Designing an antibody against a plant leucine-rich repeat protein

A leucine in a surface loop marks this site, its greasy side chain met by each binding loop of the antibody's heavy chain. It belongs to the target, a leucine-rich repeat-containing N-terminal plant-type domain-containing protein from Phaseoleae, of which this may be a single domain.

The target sequence is: MVNRNKLSGKIPPELGNLGNLRSMDLSDNQLEGNIPVSFGNLKSLKFLWLQNNKLTGSIPKEVIDLHLPVFNVSGNHIHGADGNIPMKF

The starting binder is an antibody Fv: VH: EVQLVESGAEVKKPGSSVKVSCKASGYTSTVYAMHWVRQAPGQGLEWMGGIFNILGATYYAQKFQGRVTITADESTSTAYMELSSLRSEDTAVYYCARISYAGDKFRDVWGQGTTVTVSS VL: QSALTQPASVSGSLGQSVTISCTGTSSDVGLIAHISWYQQHPGKAPNLMIYEDKRQSGVSNRFSGSKSGNTASLTISGLQAEDEADYYCSSNPSFNYLVFGGGTKLTVL

The predicted pose of the binder on its target:
Amino acid sequence: MVNRNKLSGKIPPELGNLGNLRSMDLSDNQLEGNIPVSFGNLKSLKFLWLQNNKLTGSIPKEVIDLHLPVFNVSGNHIHGADGNIPMKF
Amino acid sequence: EVQLVESGAEVKKPGSSVKVSCKASGYTSTVYAMHWVRQAPGQGLEWMGGIFNILGATYYAQKFQGRVTITADESTSTAYMELSSLRSEDTAVYYCARISYAGDKFRDVWGQGTTVTVSS
Amino acid sequence: QSALTQPASVSGSLGQSVTISCTGTSSDVGLIAHISWYQQHPGKAPNLMIYEDKRQSGVSNRFSGSKSGNTASLTISGLQAEDEADYYCSSNPSFNYLVFGGGTKLTVL
Repeated sequence: MVNRNKLSGKIPPELGNLGNLRSMDLSDNQLEGNIPVSFGNLKSLKFLWLQNNKLTGSIPKEVIDLHLPVFNVSGNHIHGADGNIPMKF
Repeated sequence: EVQLVESGAEVKKPGSSVKVSCKASGYTSTVYAMHWVRQAPGQGLEWMGGIFNILGATYYAQKFQGRVTITADESTSTAYMELSSLRSEDTAVYYCARISYAGDKFRDVWGQGTTVTVSS
Repeated sequence: QSALTQPASVSGSLGQSVTISCTGTSSDVGLIAHISWYQQHPGKAPNLMIYEDKRQSGVSNRFSGSKSGNTASLTISGLQAEDEADYYCSSNPSFNYLVFGGGTKLTVL
């Protein structure tokens, strides 16, 4: 059984400072608010799992511009996106 | 330059608890993960859990089944790992390892290791 | 059992090349995509040699990493006596867990 204590609140924009992070798994939590614009600074990121949270708003252009090979936002309240974003794998 | 200094060696009886500290000194970034990894004599490296400071989130390997508690005190730049209900198979060297994700360069730093011996 | 499988031991003669494999026990792309390699001499903390495909500062170019399918490999060329150590593959795809292979003892003959 995976951890029952789930993260809540907004995603801290300071996570955009993780310049050498290749993968970020924040899935299956109770995170709310928007995906931070600062995630566009994650120049090394290849995998971003945000599914099954309470995220809202739209995917920032800066994050779209990363062209992430794997990017999952399913199970949230994000406008114009649900499920895996069509990306090269 | 970041250095990690762990607390001294410990000899414990079965059923007791041990709390190992890991103090960071030197320049530190504000975004990092602190992991605890142990190594029994003649055995491989085994991840126990970790804490990611900016989220305040702790993560534990399933194997330890609630016996491990990882905490951090940012005012003293010290992380702690407490292992309860000790058994002889918990005899190992316990390492803290700090991983910094800031900037474009991956960095890790390891403590010197804390030997914990569990014997009757 | 670890999610990453390594041979228990590998040997090679001085000046030769050896390869140490690290294979995922599942098809988890995140695990193999983020393999790093540690060297550990007796009584010492592990030392990071290769972070994914990048050698760390001060590490000889005799050490190289590669990946193919569900397997990552560490190749050590021009074996030297000091290369005799334990080697671990590791995966840290995100900040929320860290996985180690079972380790490989390298003997230099």

All structures and outcomes here are computed predictions, untested by experiment. Numbering runs sequentially along each chain, without an antibody scheme. Binder residues are labelled heavy or light, and the rest belong to the target.

At the start, the heavy chain's binding loops, or CDRs, cover target L7, P12, L15, L18 and L21. The light chain meets the stretch from target L21 to D25, along with F47. Each candidate is made from the running best and compared with it.

Candidate 1 combines heavy F52K and light Y51L. The phenylalanine, in CDR-H2, rests against target L15 and L18, while the framework tyrosine grazes N20 and R22. The pair is predicted to be very harmful. No reliable complex emerges, perhaps because lysine brings a charge among the leucines.

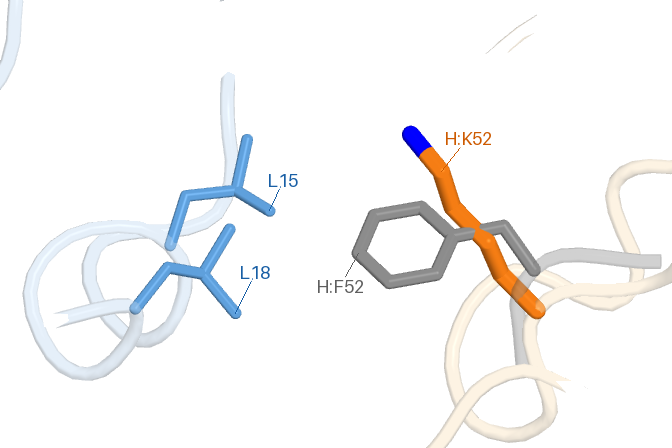
Heavy F52K beside target L15 and L18, with the old side chain gray, the new one orange and target residues blue. Dashes in these pictures mark polar contacts in a single prediction; the description keeps to bonds found in a majority of the models.

Candidate 2 carries heavy Y59R, Y101F and R107K. Heavy Y101, in CDR-H3, lies against target L18 and L21 and pairs its backbone with G19 and N20. Heavy Y59, in CDR-H2, brushes target L7, and heavy R107 has no lasting contact. This design is much less likely to bind, by the model. Its placement is uncertain, so the contacts cannot identify the cause.

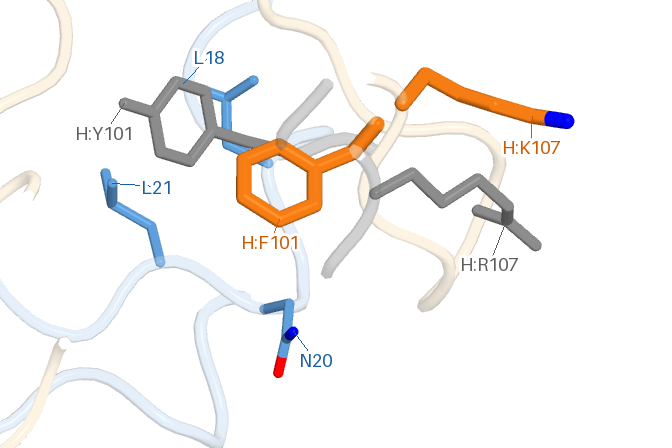
Heavy Y101F and R107K, with target L18, N20 and L21.

Candidate 3 makes heavy L55G and S100G. The CDR-H2 leucine sits on target P12, while the CDR-H3 serine has no regular partner. Binding is predicted to be far weaker, with no dependable pose. Glycine probably gives up hydrophobic packing and loosens the loops.

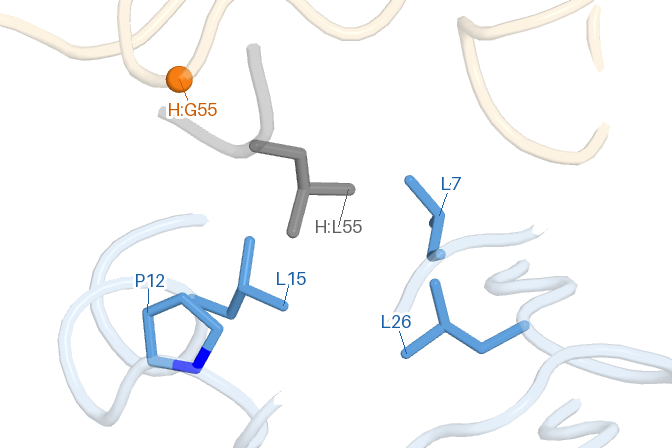
Heavy L55G, with target L7, P12, L15 and L26.

Candidate 4 has heavy D104N with light V29W and S94W. The aspartate skims target N20, the valine skims F47, and the CDR-L3 serine hydrogen-bonds to the backbone of S23 and D25. The set is computed to be strongly unfavorable. The model cannot place it securely, and the tryptophans may be too bulky here.

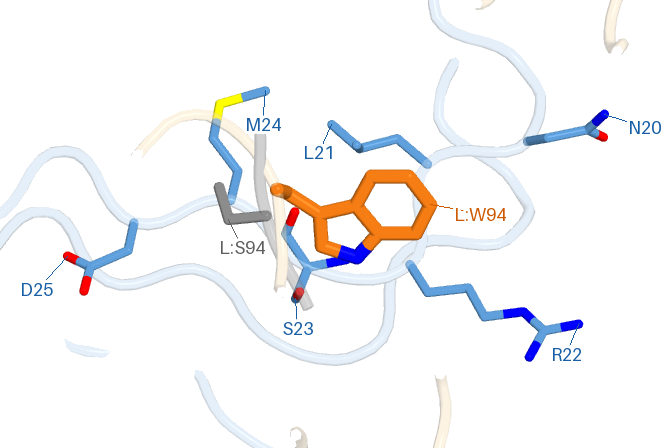
Light S94W, with the target stretch from N20 to D25.

Candidate 5 brings heavy A102L and G103P with light P93D. Both heavy residues lightly touch target N17, G19 and N20, and the light proline's backbone bonds to S23. The changes are predicted to be harmless but no improvement, so they are dropped. The leucine now meets target N17, the new proline G19 and the aspartate R22. New bonds to target M1 and N3 may be offset by the loss of a bond to N20 and of light E52's salt bridge with R22.

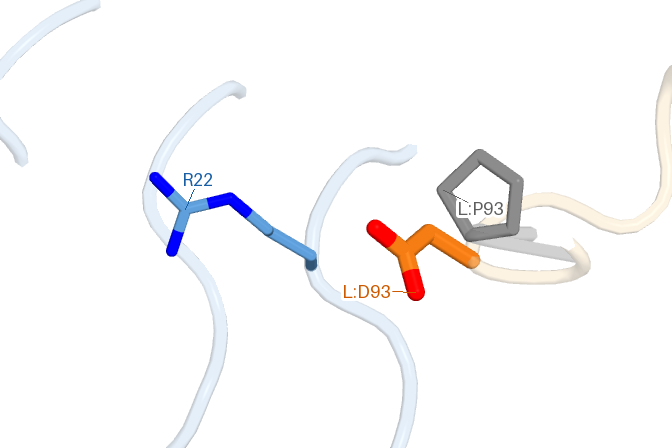
Light P93D, with target R22.

Candidate 6 joins heavy A102S and K105Y to light H34D. The alanine lies near target N17, G19 and N20, the lysine's backbone bonds to N20, and the CDR-L1 histidine presses on R22 and F47. A weaker binder is expected, and its pose is unresolved. Aspartate might attract target R22, but probably cannot replace the ring's packing.

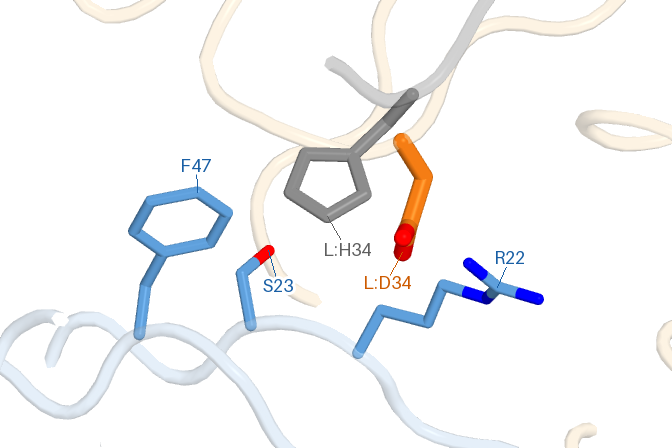
Light H34D, with target R22, S23 and F47.

Candidate 7 pairs heavy Y101Q and D104Y, changing the ring on target L18 and L21 and the aspartate near N20. It is predicted to bind more weakly. No clear pose results, but polar glutamine is plausibly a poor cover for leucines.

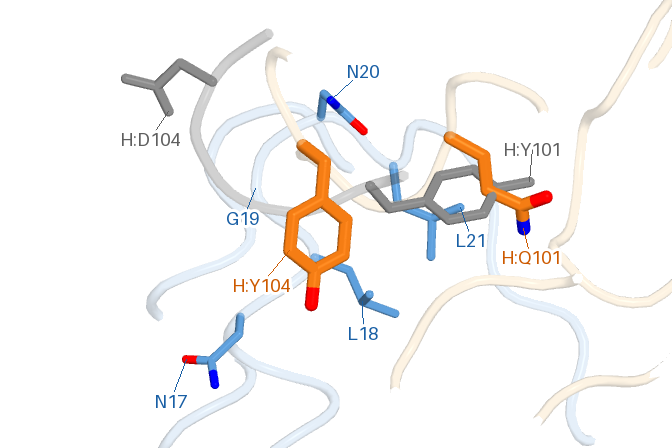
Heavy Y101Q and D104Y, with target N17 through L21.

Candidate 8 uses heavy Y101R and light H34L, replacing the rings that meet target L18 and L21, and R22 and F47, respectively. The combination is computed to be unfavorable. Its docking is uncertain, and losing either flat surface could be responsible.

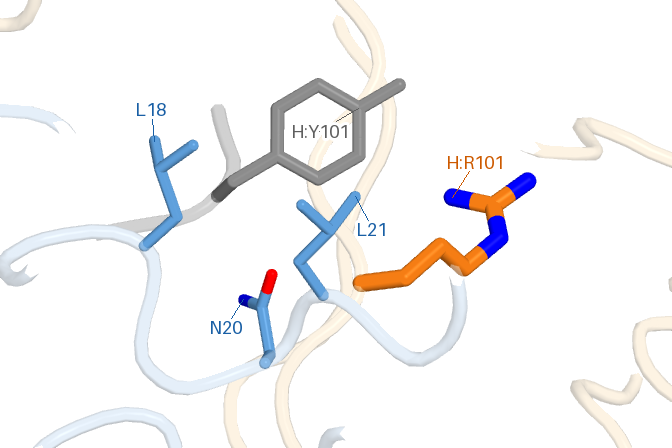
Heavy Y101R, with target L18, N20 and L21.

Candidate 9 contains heavy Y101D and G103P with light A33L. The tyrosine covers target L18 and L21, the glycine grazes the neighboring loop, and the alanine makes no lasting contact. A much weaker binder is expected, so the starting design remains the running best. No settled complex appears, and burying a carboxylate against leucines is a likely cost.

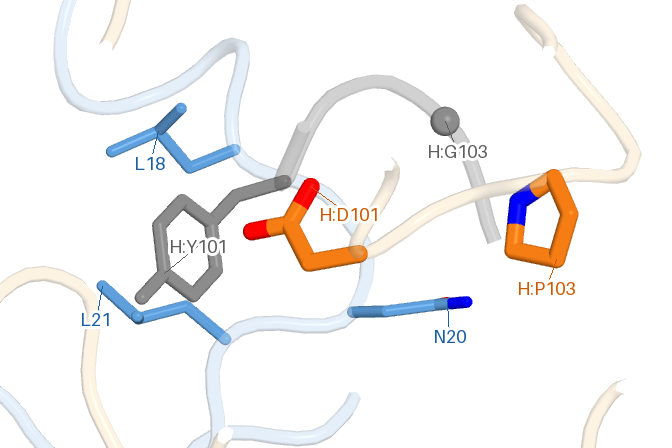
Heavy Y101D and G103P, with target L18, N20 and L21.

Candidate 10 makes heavy V31I, G103P and K105E. The CDR-H1 valine touches target L18, the glycine skims N17, G19 and N20, and the lysine's backbone bonds to N20. Together they are predicted to be helpful, and all enter the running best. Isoleucine reaches target E14 as well as L18, proline settles on G19, and glutamate has no steady partner. Added packing and a stiffer CDR-H3 may outweigh the lost bond, though no substitution is tested alone.

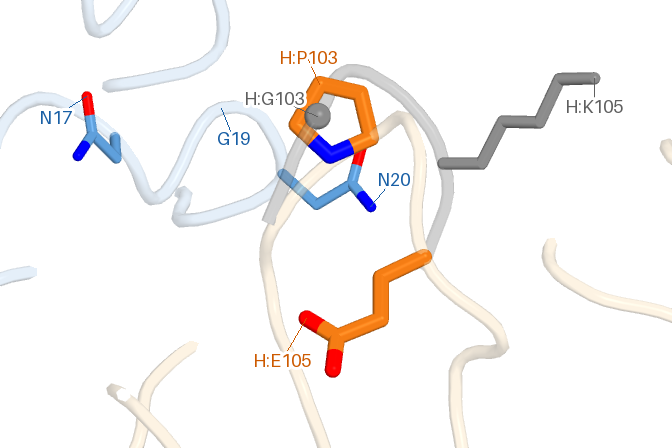
Heavy G103P and K105E, with target N17, G19 and N20.

Candidate 11 combines heavy A102L and light N96T. The alanine only brushes target N17 and N20, as the asparagine does D25. This design is predicted to bind more tightly, and both substitutions are kept. Leucine lies against target N17 and L18, threonine still just grazes D25, and the backbone of heavy G56 gains a bond to target N5. Better cover of L18 is a plausible reason, although the same leucine brings no net gain with its companions in candidate 5.

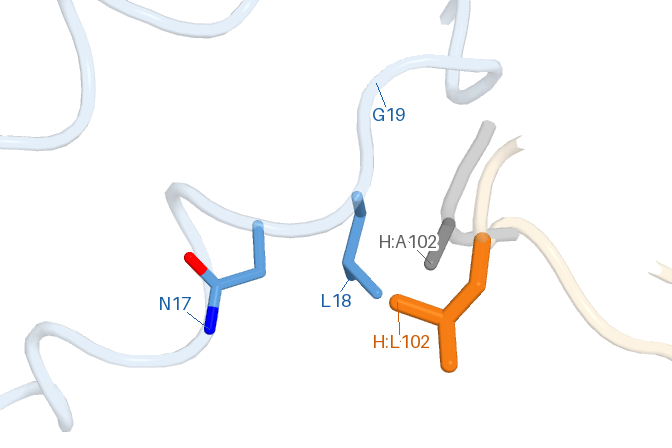
Heavy A102L, with target N17, L18 and G19.

Candidate 12 carries heavy I31D and Y59E. The isoleucine contacts target E14 and L18, and the tyrosine by now rests on V2 and R4. The result is far less likely to bind, by the model, and lacks a trustworthy pose. Aspartate may repel target E14, while glutamate may miss the ring's packing despite the nearby R4.

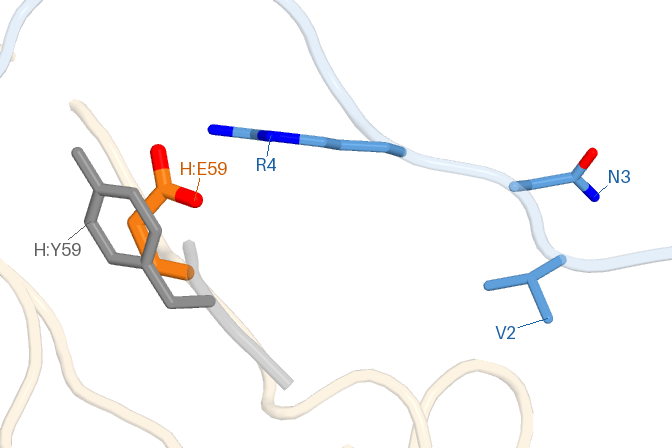
Heavy Y59E, with target V2, N3 and R4.

Candidate 13 has heavy F52I and Y59R, exchanging the ring on target L15 and the ring on V2 and R4. These are predicted to be very harmful. Isoleucine loses touch with the target, and arginine moves to L7. Heavy L55 and A57 leave target L7, and the bond to N5 goes. Although light S94 and F95 gain packing, CDR-H2 seems to sit poorly without its rings.

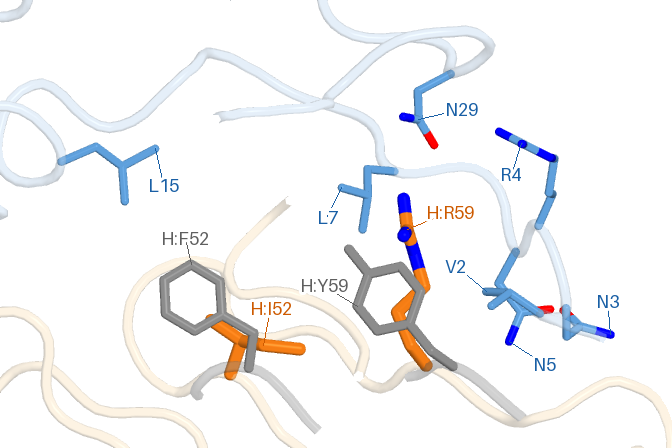
Heavy Y59R and F52I, with target V2, R4, N5, L7 and L15.

Candidate 14 pairs heavy Y59N with light S94N. The tyrosine lies on target V2 and R4, and the serine bonds to the backbone of S23 and D25. Much weaker binding is predicted, with no firm placement. Asparagine may be too small for the first role or too large for the second.

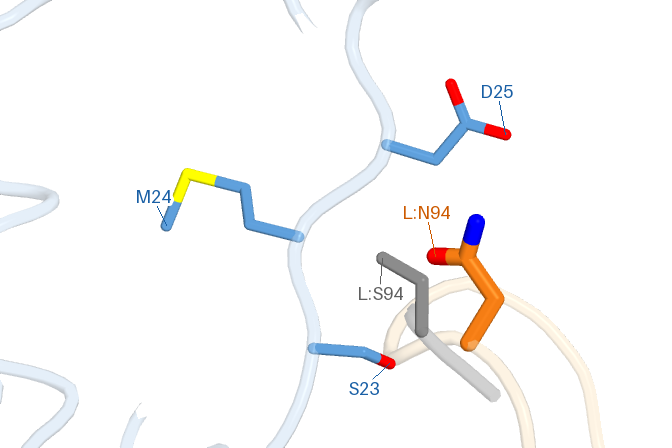
Light S94N, with target S23, M24 and D25.

Candidate 15 makes heavy Y59Q and L102S with light S94L, altering those same contacts and the leucine on target N17 and L18. The set is computed to be highly unfavorable. The pose is again in doubt, but the likely costs are reduced heavy-chain packing and the loss of the light serine's hydroxyl.

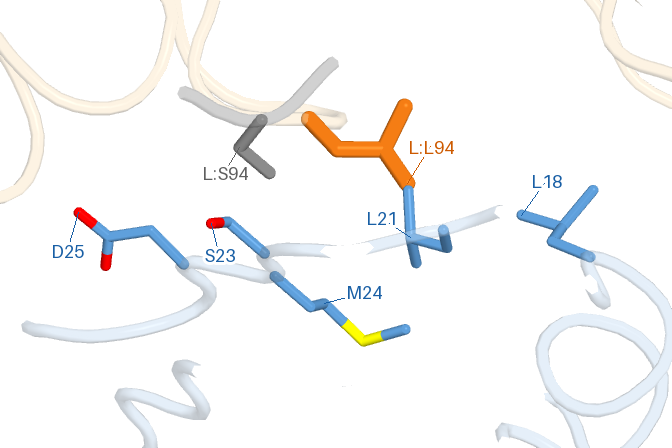
Light S94L, with target L21, S23, M24 and D25.

Candidate 16 brings heavy I54L with light T96K and Y97P. The CDR-H2 isoleucine meets target P12 and E14, while in CDR-L3 the threonine skims D25 and the tyrosine covers V2. It is expected to be a far weaker binder. Leucine adds target L15 and lysine reaches D25, but the pose shifts. Light P97 and heavy W47 no longer hold target V2, heavy F52 leaves L15, and the bond to N5 disappears. The proline may distort its loop, so that new contacts come at the expense of established ones.

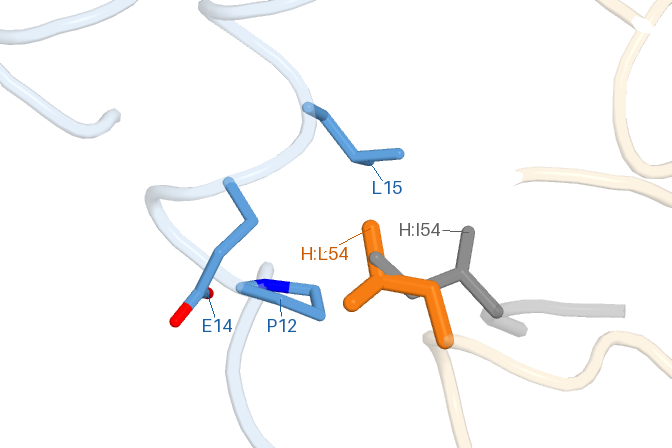
Heavy I54L, with target P12, E14 and L15.

Candidate 17 contains heavy S100T and Y101F with light L31E. Only the tyrosine has steady contacts, covering target L18 and L21 and pairing with the backbone of N20. The model finds this design more likely to bind, and it becomes the running best. Phenylalanine keeps those contacts, adding packing on target N20 and a backbone bond to G19, while threonine stays off the target. The backbone of light E31 bonds to target R22, and light I32 meets S23, F47 and W49. Either loop could supply the gain. The tyrosine hydroxyl appears dispensable, which suggests that candidate 2 suffers from its other substitutions.

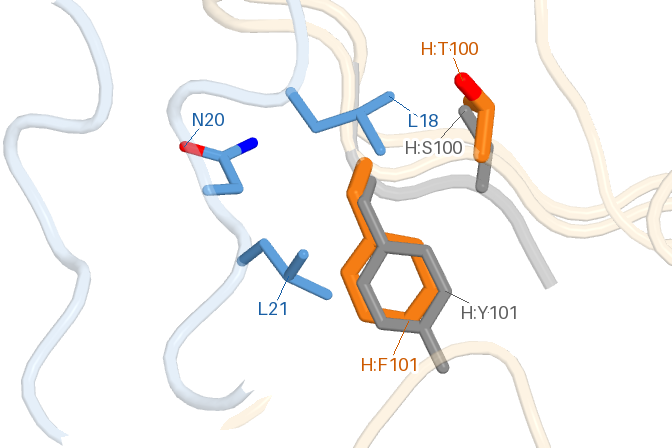
Heavy Y101F and S100T, with target L18, N20 and L21.

Candidate 18 combines heavy N53P in CDR-H2 and light N92I in CDR-L3, where neither asparagine regularly touches the target. The pair is computed to be favorable and is kept. The new residues also stay off the target, and light I32 loses S23 and W49. The contacts do not explain the gain, though firmer loop shapes are possible.

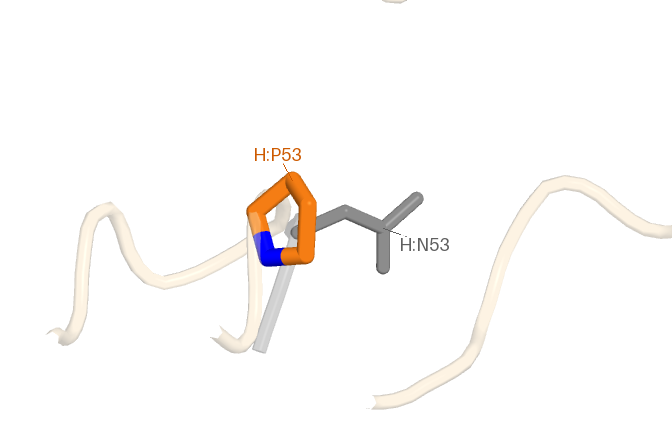
Heavy N53P, with no target residue near enough to draw.

Candidate 18 is the overall best, predicted to bind far more tightly than the start and with a confidently modelled interface. It carries heavy V31I, N53P, S100T, Y101F, A102L, G103P and K105E, and light L31E, N92I and N96T.

Its sequence is: VH: EVQLVESGAEVKKPGSSVKVSCKASGYTSTIYAMHWVRQAPGQGLEWMGGIFPILGATYYAQKFQGRVTITADESTSTAYMELSSLRSEDTAVYYCARITFLPDEFRDVWGQGTTVTVSS VL: QSALTQPASVSGSLGQSVTISCTGTSSDVGEIAHISWYQQHPGKAPNLMIYEDKRQSGVSNRFSGSKSGNTASLTISGLQAEDEADYYCSSIPSFTYLVFGGGTKLTVL

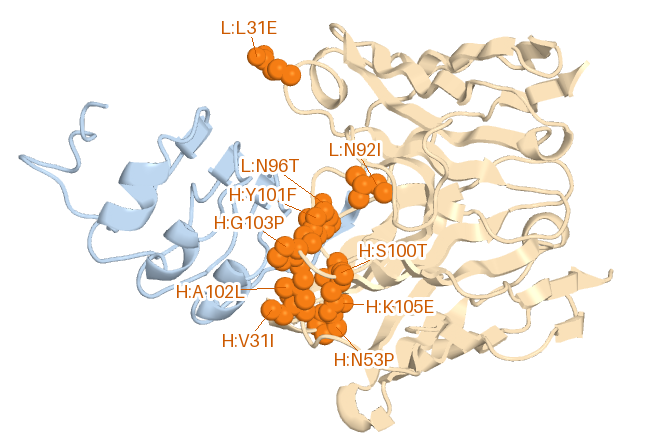
The whole final complex, with the target pale blue, the binder pale orange and side chains that differ from the start as orange spheres.

The predictions favor hydrophobic cover for the target's leucines. That means an aromatic ring at heavy 101 on L18 and L21, flanked by aliphatic residues at heavy 31 and 102, with proline at heavy 103 on G19. Heavy F52, I54 and L55 cover the patch of L7, P12 and L15, and light F95 covers L21 and M24. Tyrosines at heavy 59 and light 97 hold the target's N-terminal segment. At the polar edge, the favored designs keep light H34 and E52 on target R22, a small hydrogen-bonding serine at light 94, and backbone pairing between heavy 101 and the target's G19 and N20 loop.

Because the substitutions come in groups, the warnings are inferences. The predictions disfavor charged or strongly polar replacements at heavy 31, 52 and 101, loss of the ring at heavy 52, heavy 59 or light 34, larger residues at light 94, and glycine in place of a packing side chain. They favor keeping the rings and backbone bonds while extending nonpolar contact around target L18.